Student: Which surface of the target does this binder cover?

Tutor: A patch of strands, loops and a little helix on a 2'-5' RNA ligase from Actinomycetes, with both hydrophobic and charged side chains. The binder is a 126-residue nanobody. All the structures and binding effects we discuss are computed predictions rather than measurements.

Student: The target sequence is: MRRHLSIALRGPAAEPLERLRQVWDPRMADVVPAHVTLVYPEETLDESLLLERAESRFGEQPPFRLSLGGVFAMDGGVFVRVLDVDGAWAGLRRLLLAPPMVPVDFPPHVTIAHPRTSAQGARCHAALAGRELAGEFRVKEIQFTETGAGSFSVLRQFCLGSARTVSGGADRLQGRFLQ

The starting nanobody, numbered sequentially rather than by an antibody scheme, is: EVQLVESGGGLVQAGGSLRLFCAASGFTFPEFSMAWLRQAPGKRREWVADINFFGNPMYADSVKDRFTISRDNAKNTVSLQMNSLKPEDTAIYFCARAGGQGDRFIARGEEDYDYWGQGTQVTVSS

That is our first reference. Its Gly100, in CDR3, grazes target Asp75, His114, Pro115 and Arg116. What verdict would you give Gly100Tyr?

Tutor: Unfavourable; predicted binding goes down. No reliable pose emerges, so I can only suspect that the ring lacks room.

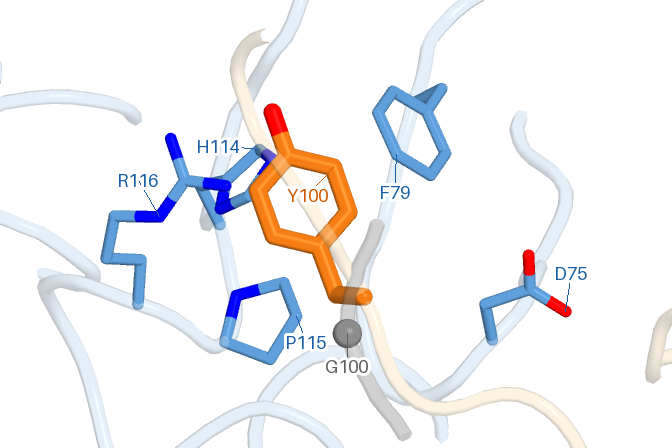
Gly100Tyr laid onto the reference pose near target Asp75, Phe79, His114, Pro115 and Arg116, with the old residue gray, the new one orange and target residues blue. In every panel, a dashed line is a polar contact in that particular model; the text follows the consensus of the predictions, so the two can differ.

Student: Rate Gly100Met, a flexible side chain at the same spot.

Tutor: Harmful, the prediction says. The placement is again uncertain, so flexibility apparently isn't enough.

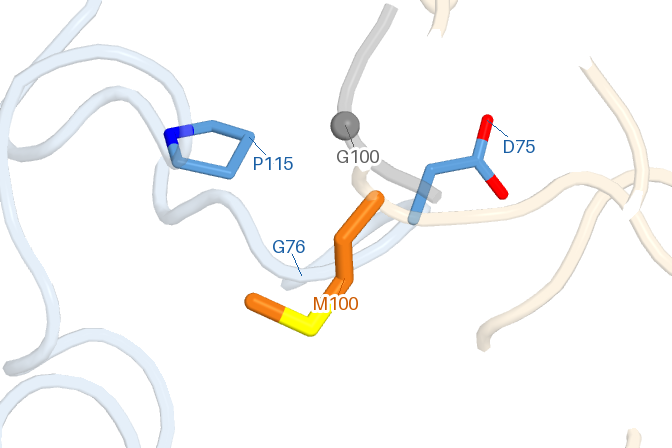
Gly100Met with target Asp75, Gly76 and Pro115.

Student: What happens if we go with a polar ring, Gly100His?

Tutor: Modelled binding gets weaker. There is no dependable pose to inspect, but polarity doesn't seem to help either.

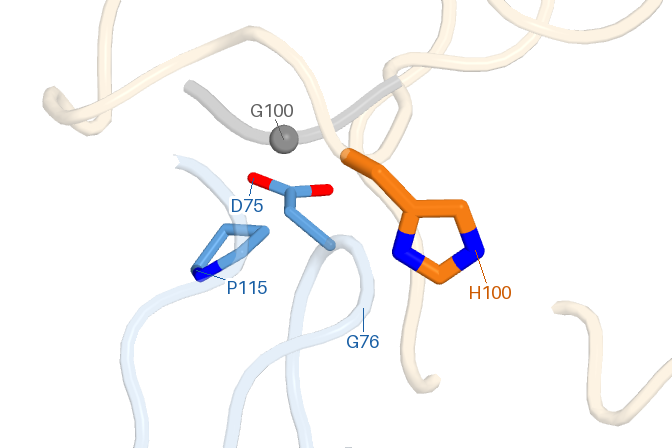
Gly100His with target Asp75, Gly76 and Pro115.

Student: Can the much smaller Gly100Ser out-bind the reference?

Tutor: No, it is predicted to fall short, also without a trustworthy pose. Since even serine costs something, the loop may need glycine's close approach or its unusual backbone angles. Gly100 stays.

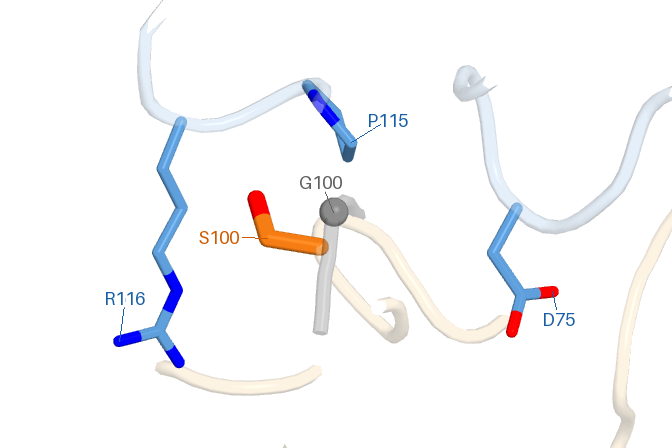
Gly100Ser with target Asp75, Pro115 and Arg116.

Student: Ala98 in CDR3 only brushes target Asp75. What's the likely effect of Ala98Arg?

Tutor: A large predicted gain, and this design becomes the reference. Arg98 rests against Asp75, plausibly supplying both reach and a complementary charge. Elsewhere, binder Phe54 meets target Met74, and binder Asn56 shifts its hydrogen bond to the backbone of target Asp105. Binder Asp103 gains a backbone hydrogen bond with target Arg2 and stops leaning on target Tyr40.

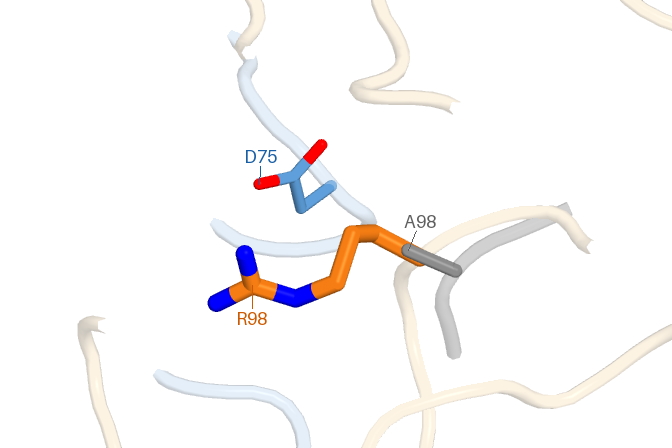
Ala98Arg with target Asp75.

Student: Asn56 in CDR2 also lies against that Asp105, while Gly102 in CDR3 skims target His114 and Arg116. Does Asn56Ser/Gly102Ser improve affinity?

Tutor: Yes, predicted affinity improves, and both mutations carry forward. Each serine keeps its predecessor's contacts. Binder Phe53 gains target Pro107, while binder Phe54 trades target Phe72 and Met74 for Asp105. CDR2 may be settling differently, but neither mutation can take the credit alone.

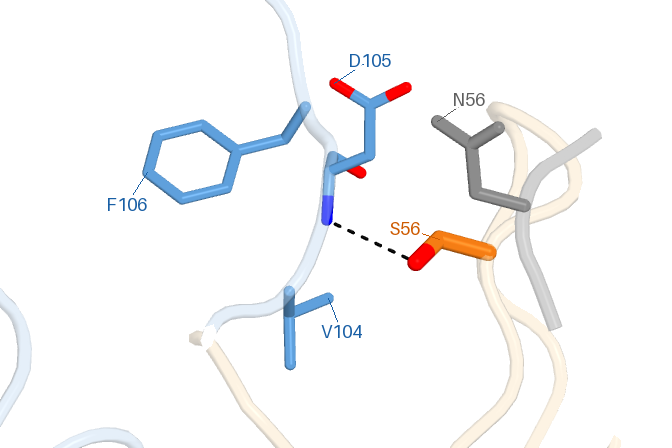
Asn56Ser with target Val104, Asp105 and Phe106.

Student: Phe53 in CDR2 now sits against target Phe72, Met74 and Pro107. What's your verdict on Phe53Ile?

Tutor: Favourable; computed binding goes up, making this the reference. Ile53 keeps Phe72 and Met74 but lets go of Pro107. Its neighbour Phe54 leaves target Asp105 and regains Phe72 and Met74. The smaller, branched side chain probably lets both binder residues share that hydrophobic patch.

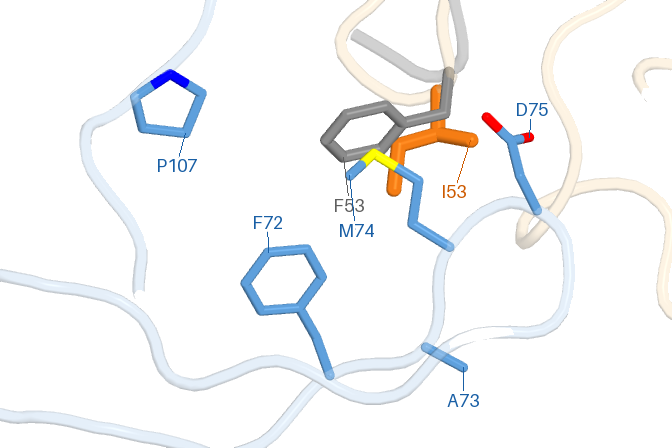
Phe53Ile with target Phe72, Ala73, Met74, Asp75 and Pro107.

Student: Arg104 in CDR3 contacts target Arg2 and Glu42. Rate Arg104Tyr.

Tutor: Harmful, going by the prediction. The tyrosine lies among target Tyr40, Met74, Phe79, His109 and His114 instead. Binder Phe32 loses target Gly76, binder Ile106 loses target Glu43, and binder Asp103 loses its backbone hydrogen bond with target Arg2. Accommodating the ring may disturb the rest of the interface, and it removes a positive charge near Glu42.

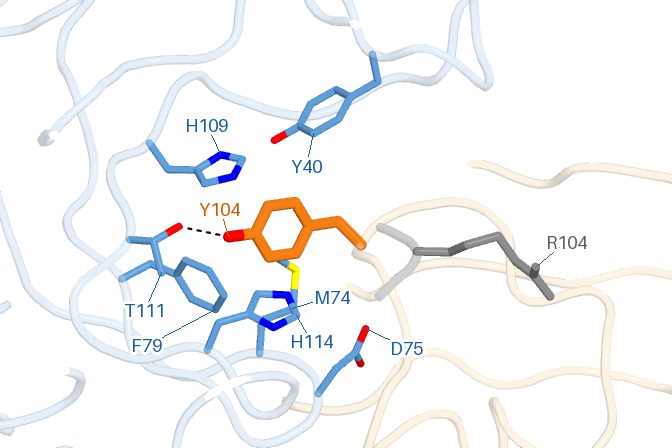
Arg104Tyr, with the reference binder laid onto the new pose, near target Tyr40, Met74, Phe79, His109 and His114.

Student: Besides making that bond, binder Asp103 presses against target Arg2 and Arg116. What happens with Asp103Gly?

Tutor: Nothing really; predicted binding is roughly unchanged, and the reference stands. Glycine gives up those contacts and makes a backbone hydrogen bond with target His114, which may compensate.

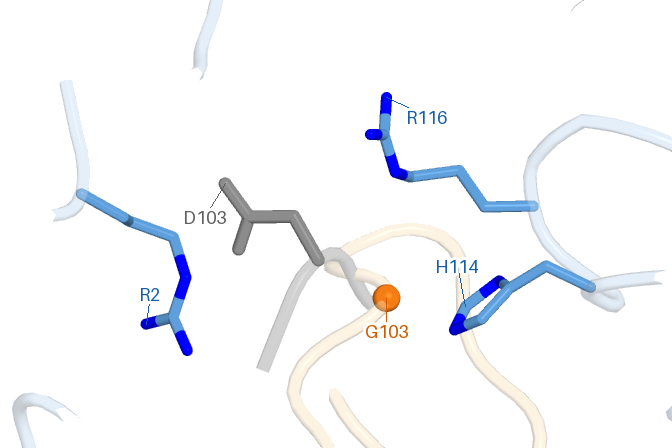
Asp103Gly with target Arg2, His114 and Arg116.

Student: Binder Ser56 touches target Asp105 and hydrogen-bonds to its backbone. Can Ser56Arg out-bind the reference?

Tutor: No, it ties in the prediction. Arginine stays against Asp105 and replaces the hydrogen bond with a salt bridge, while binder Phe54 loses target Phe106. The gain and losses appear to cancel.

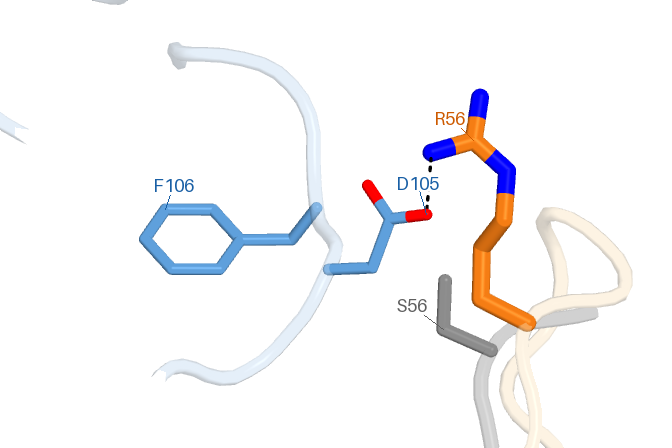
Ser56Arg with target Asp105 and Phe106.

Student: And the likely effect of Ser56Thr at that same contact?

Tutor: No real change is expected, so serine stays. Threonine keeps the hydroxyl and both interactions with target Asp105, which probably explains the tie. Binder Asn52 loses its own hydrogen bond to that backbone, at little apparent cost.

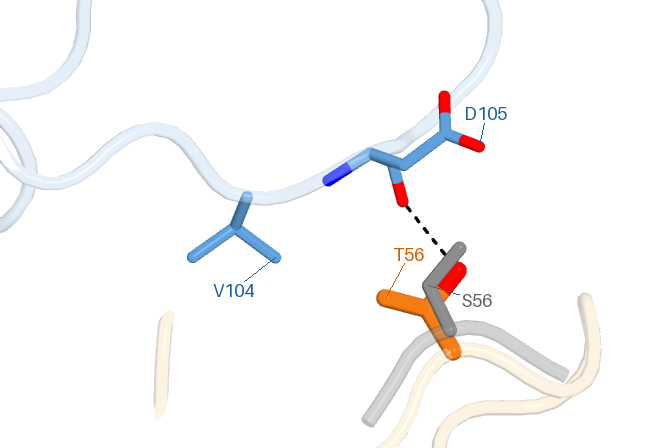
Ser56Thr with target Val104 and Asp105.

Student: Glu31 in CDR1 rests on target Ala73 and shares a backbone-to-backbone hydrogen bond with target Asp75. Does changing it along with Ser56, in Glu31Ser/Ser56Val, improve affinity?

Tutor: No, predicted affinity drops sharply. Ser31 keeps both contacts, while Val56 touches target Asp105 without the hydrogen bond. Losing that polar interaction may matter, as may losing the glutamate's charge or length, but this pair doesn't separate them.

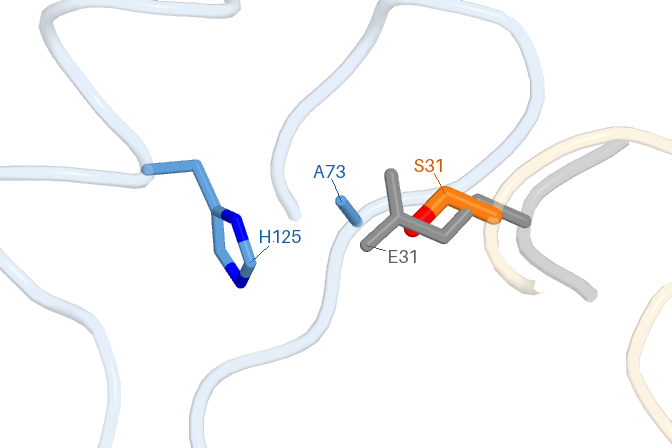
Glu31Ser with target Ala73 and His125.

Student: What verdict would you give Glu31Phe/Arg104Gly, changing the binder residues beside target Ala73 and Asp75, and beside target Arg2 and Glu42?

Tutor: Strongly unfavourable; computed binding goes far down. With no credible pose, I can't trace the contacts, and this design alone can't apportion the blame.

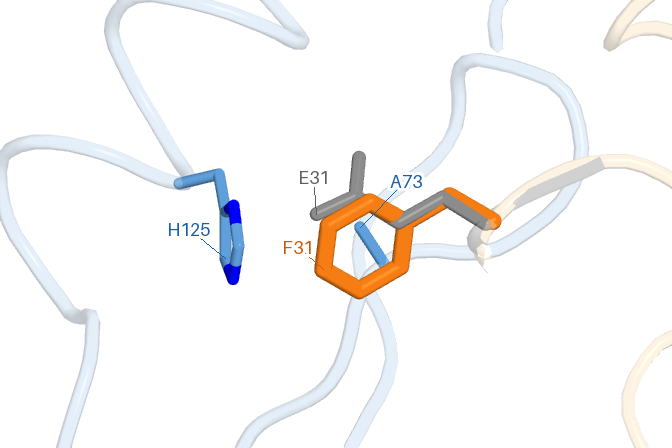
Glu31Phe, with the variant laid onto the reference pose, near target Ala73 and His125.

Student: Met58 in CDR2 touches target Val104. Rate Met58Ile/Arg104Lys, which also replaces the arginine beside target Arg2 and Glu42.

Tutor: Neutral, as modelled, so neither is kept. Both new residues preserve the old contacts, and binder Arg98 forms a salt bridge with target Asp75. Retaining a hydrophobic side chain at one site and a positive charge at the other seems sufficient.

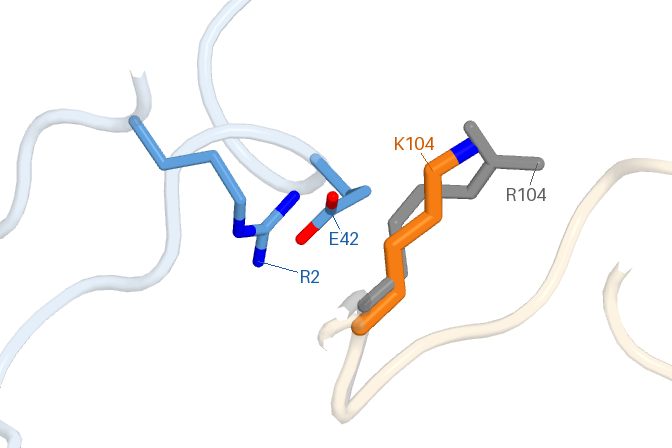
Arg104Lys with target Arg2 and Glu42.

Student: Binder Phe54 nestles against target Phe72, Met74, Phe106 and Pro107. What happens if we go with Phe54Tyr?

Tutor: Predicted binding gets weaker. Tyrosine holds on to Phe106 and Pro107 but loses Phe72 and Met74. A hydroxyl is costly to bury without a partner, so it may push the ring off that part of the patch.

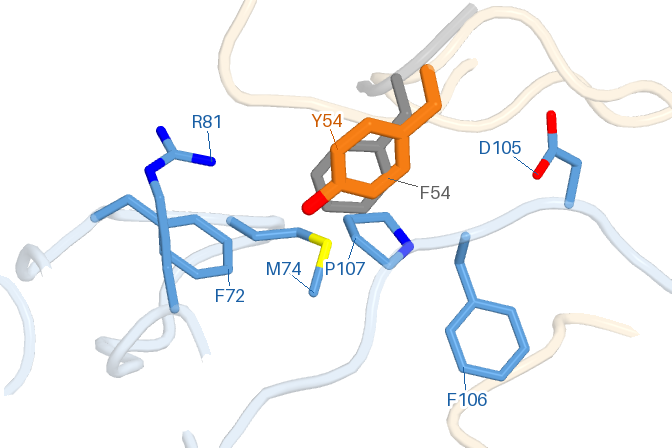
Phe54Tyr with target Phe72, Met74, Arg81, Asp105, Phe106 and Pro107.

Student: Phe32 in CDR1 lies against target Asp75 and Gly76. Can Phe32Tyr out-bind the reference?

Tutor: No, the prediction is a tie, and Phe32 stays. Tyrosine keeps both contacts, and binder Arg98 gains a salt bridge with Asp75. This more polar setting presumably accommodates a hydroxyl better than the one around binder Phe54.

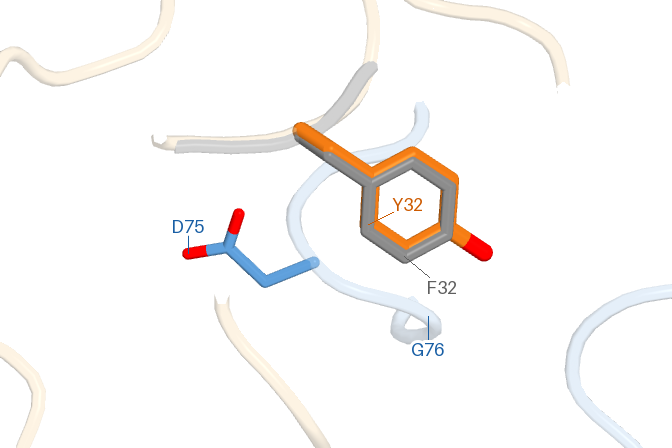
Phe32Tyr with target Asp75 and Gly76.

Student: Ile106 in CDR3 contacts target Tyr40, Glu42, Glu43 and Val104. What's the likely effect of Ile106His?

Tutor: A loss in predicted binding. Histidine retains only Val104. Binder Ser56 gains a hydrogen bond to target Asp105, but binder Arg104 now has its charge close to the similarly positive target Arg2. The flat, polar ring probably fills the site less well, and repulsion may add to the cost.

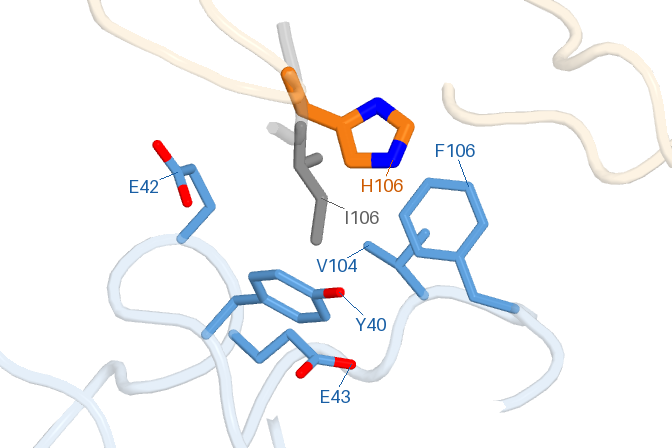
Ile106His with target Tyr40, Glu42, Glu43, Val104 and Phe106.

Student: Back at binder Glu31, beside target Ala73 and Asp75, does Glu31Phe alone improve affinity?

Tutor: No, computed affinity drops steeply, and no reliable pose remains to explain why. A bulky hydrophobic ring may be a poor substitute for a flexible, charged side chain here. This mutation could account for the loss with Glu31Phe/Arg104Gly, leaving the effect of Arg104Gly unknown.

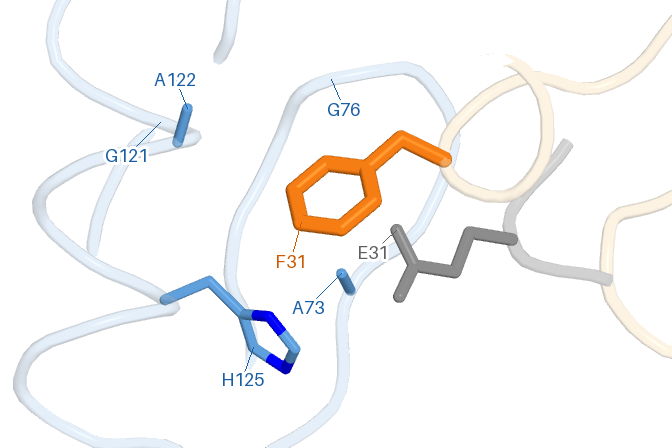
Glu31Phe with target Ala73, Gly76, Gly121, Ala122 and His125.

Student: Which design ranks best overall?

Tutor: The one carrying Phe53Ile/Asn56Ser/Ala98Arg/Gly102Ser. It is predicted to bind far better than the start, with a confidently modelled interface. Its sequence is: EVQLVESGGGLVQAGGSLRLFCAASGFTFPEFSMAWLRQAPGKRREWVADINIFGSPMYADSVKDRFTISRDNAKNTVSLQMNSLKPEDTAIYFCARRGGQSDRFIARGEEDYDYWGQGTQVTVSS

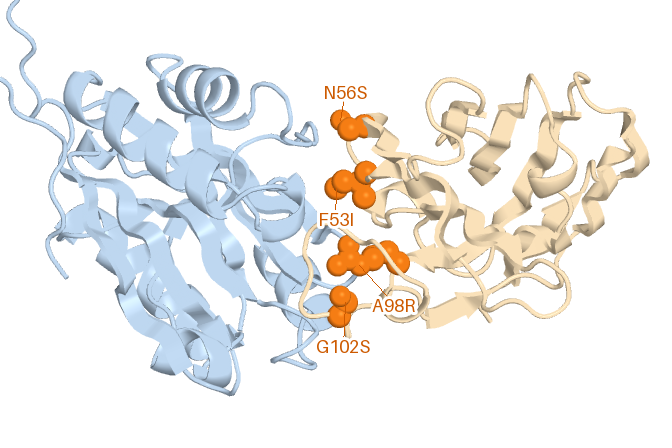
The final complex, with the target pale blue, the binder pale orange and the side chains that differ from the start as orange spheres.

Student: So what does this target want from a binder?

Tutor: The predictions favour surrounding target Asp75. Binder Arg98 gives the largest gain there, alongside hydrogen bonds from Ser33 and the Glu31 backbone, and either phenylalanine or tyrosine at position 32.

In CDR2, they favour hydrophobic Ile53 and Phe54 sharing target Phe72 and Met74. Binder position 56 appears to suit a polar partner for target Asp105, with serine, threonine and arginine ranking alike.

In CDR3, they favour glycine at 100, whose backbone hydrogen-bonds to that of target Arg116 in the final model, a positive side chain at 104 near target Glu42, and isoleucine at 106. Binder Phe105 lies against target Tyr40, Met74, Phe106 and His109, though no mutation tests its importance. Binder position 103 tolerates aspartate or glycine.

They argue against adding a side chain at binder position 100, and against phenylalanine at 31, tyrosine at 54 or 104, histidine at 106 and the Glu31Ser/Ser56Val pair. Extra contacts or a new salt bridge don't by themselves raise predicted binding, so check what the neighbouring residues lose as well.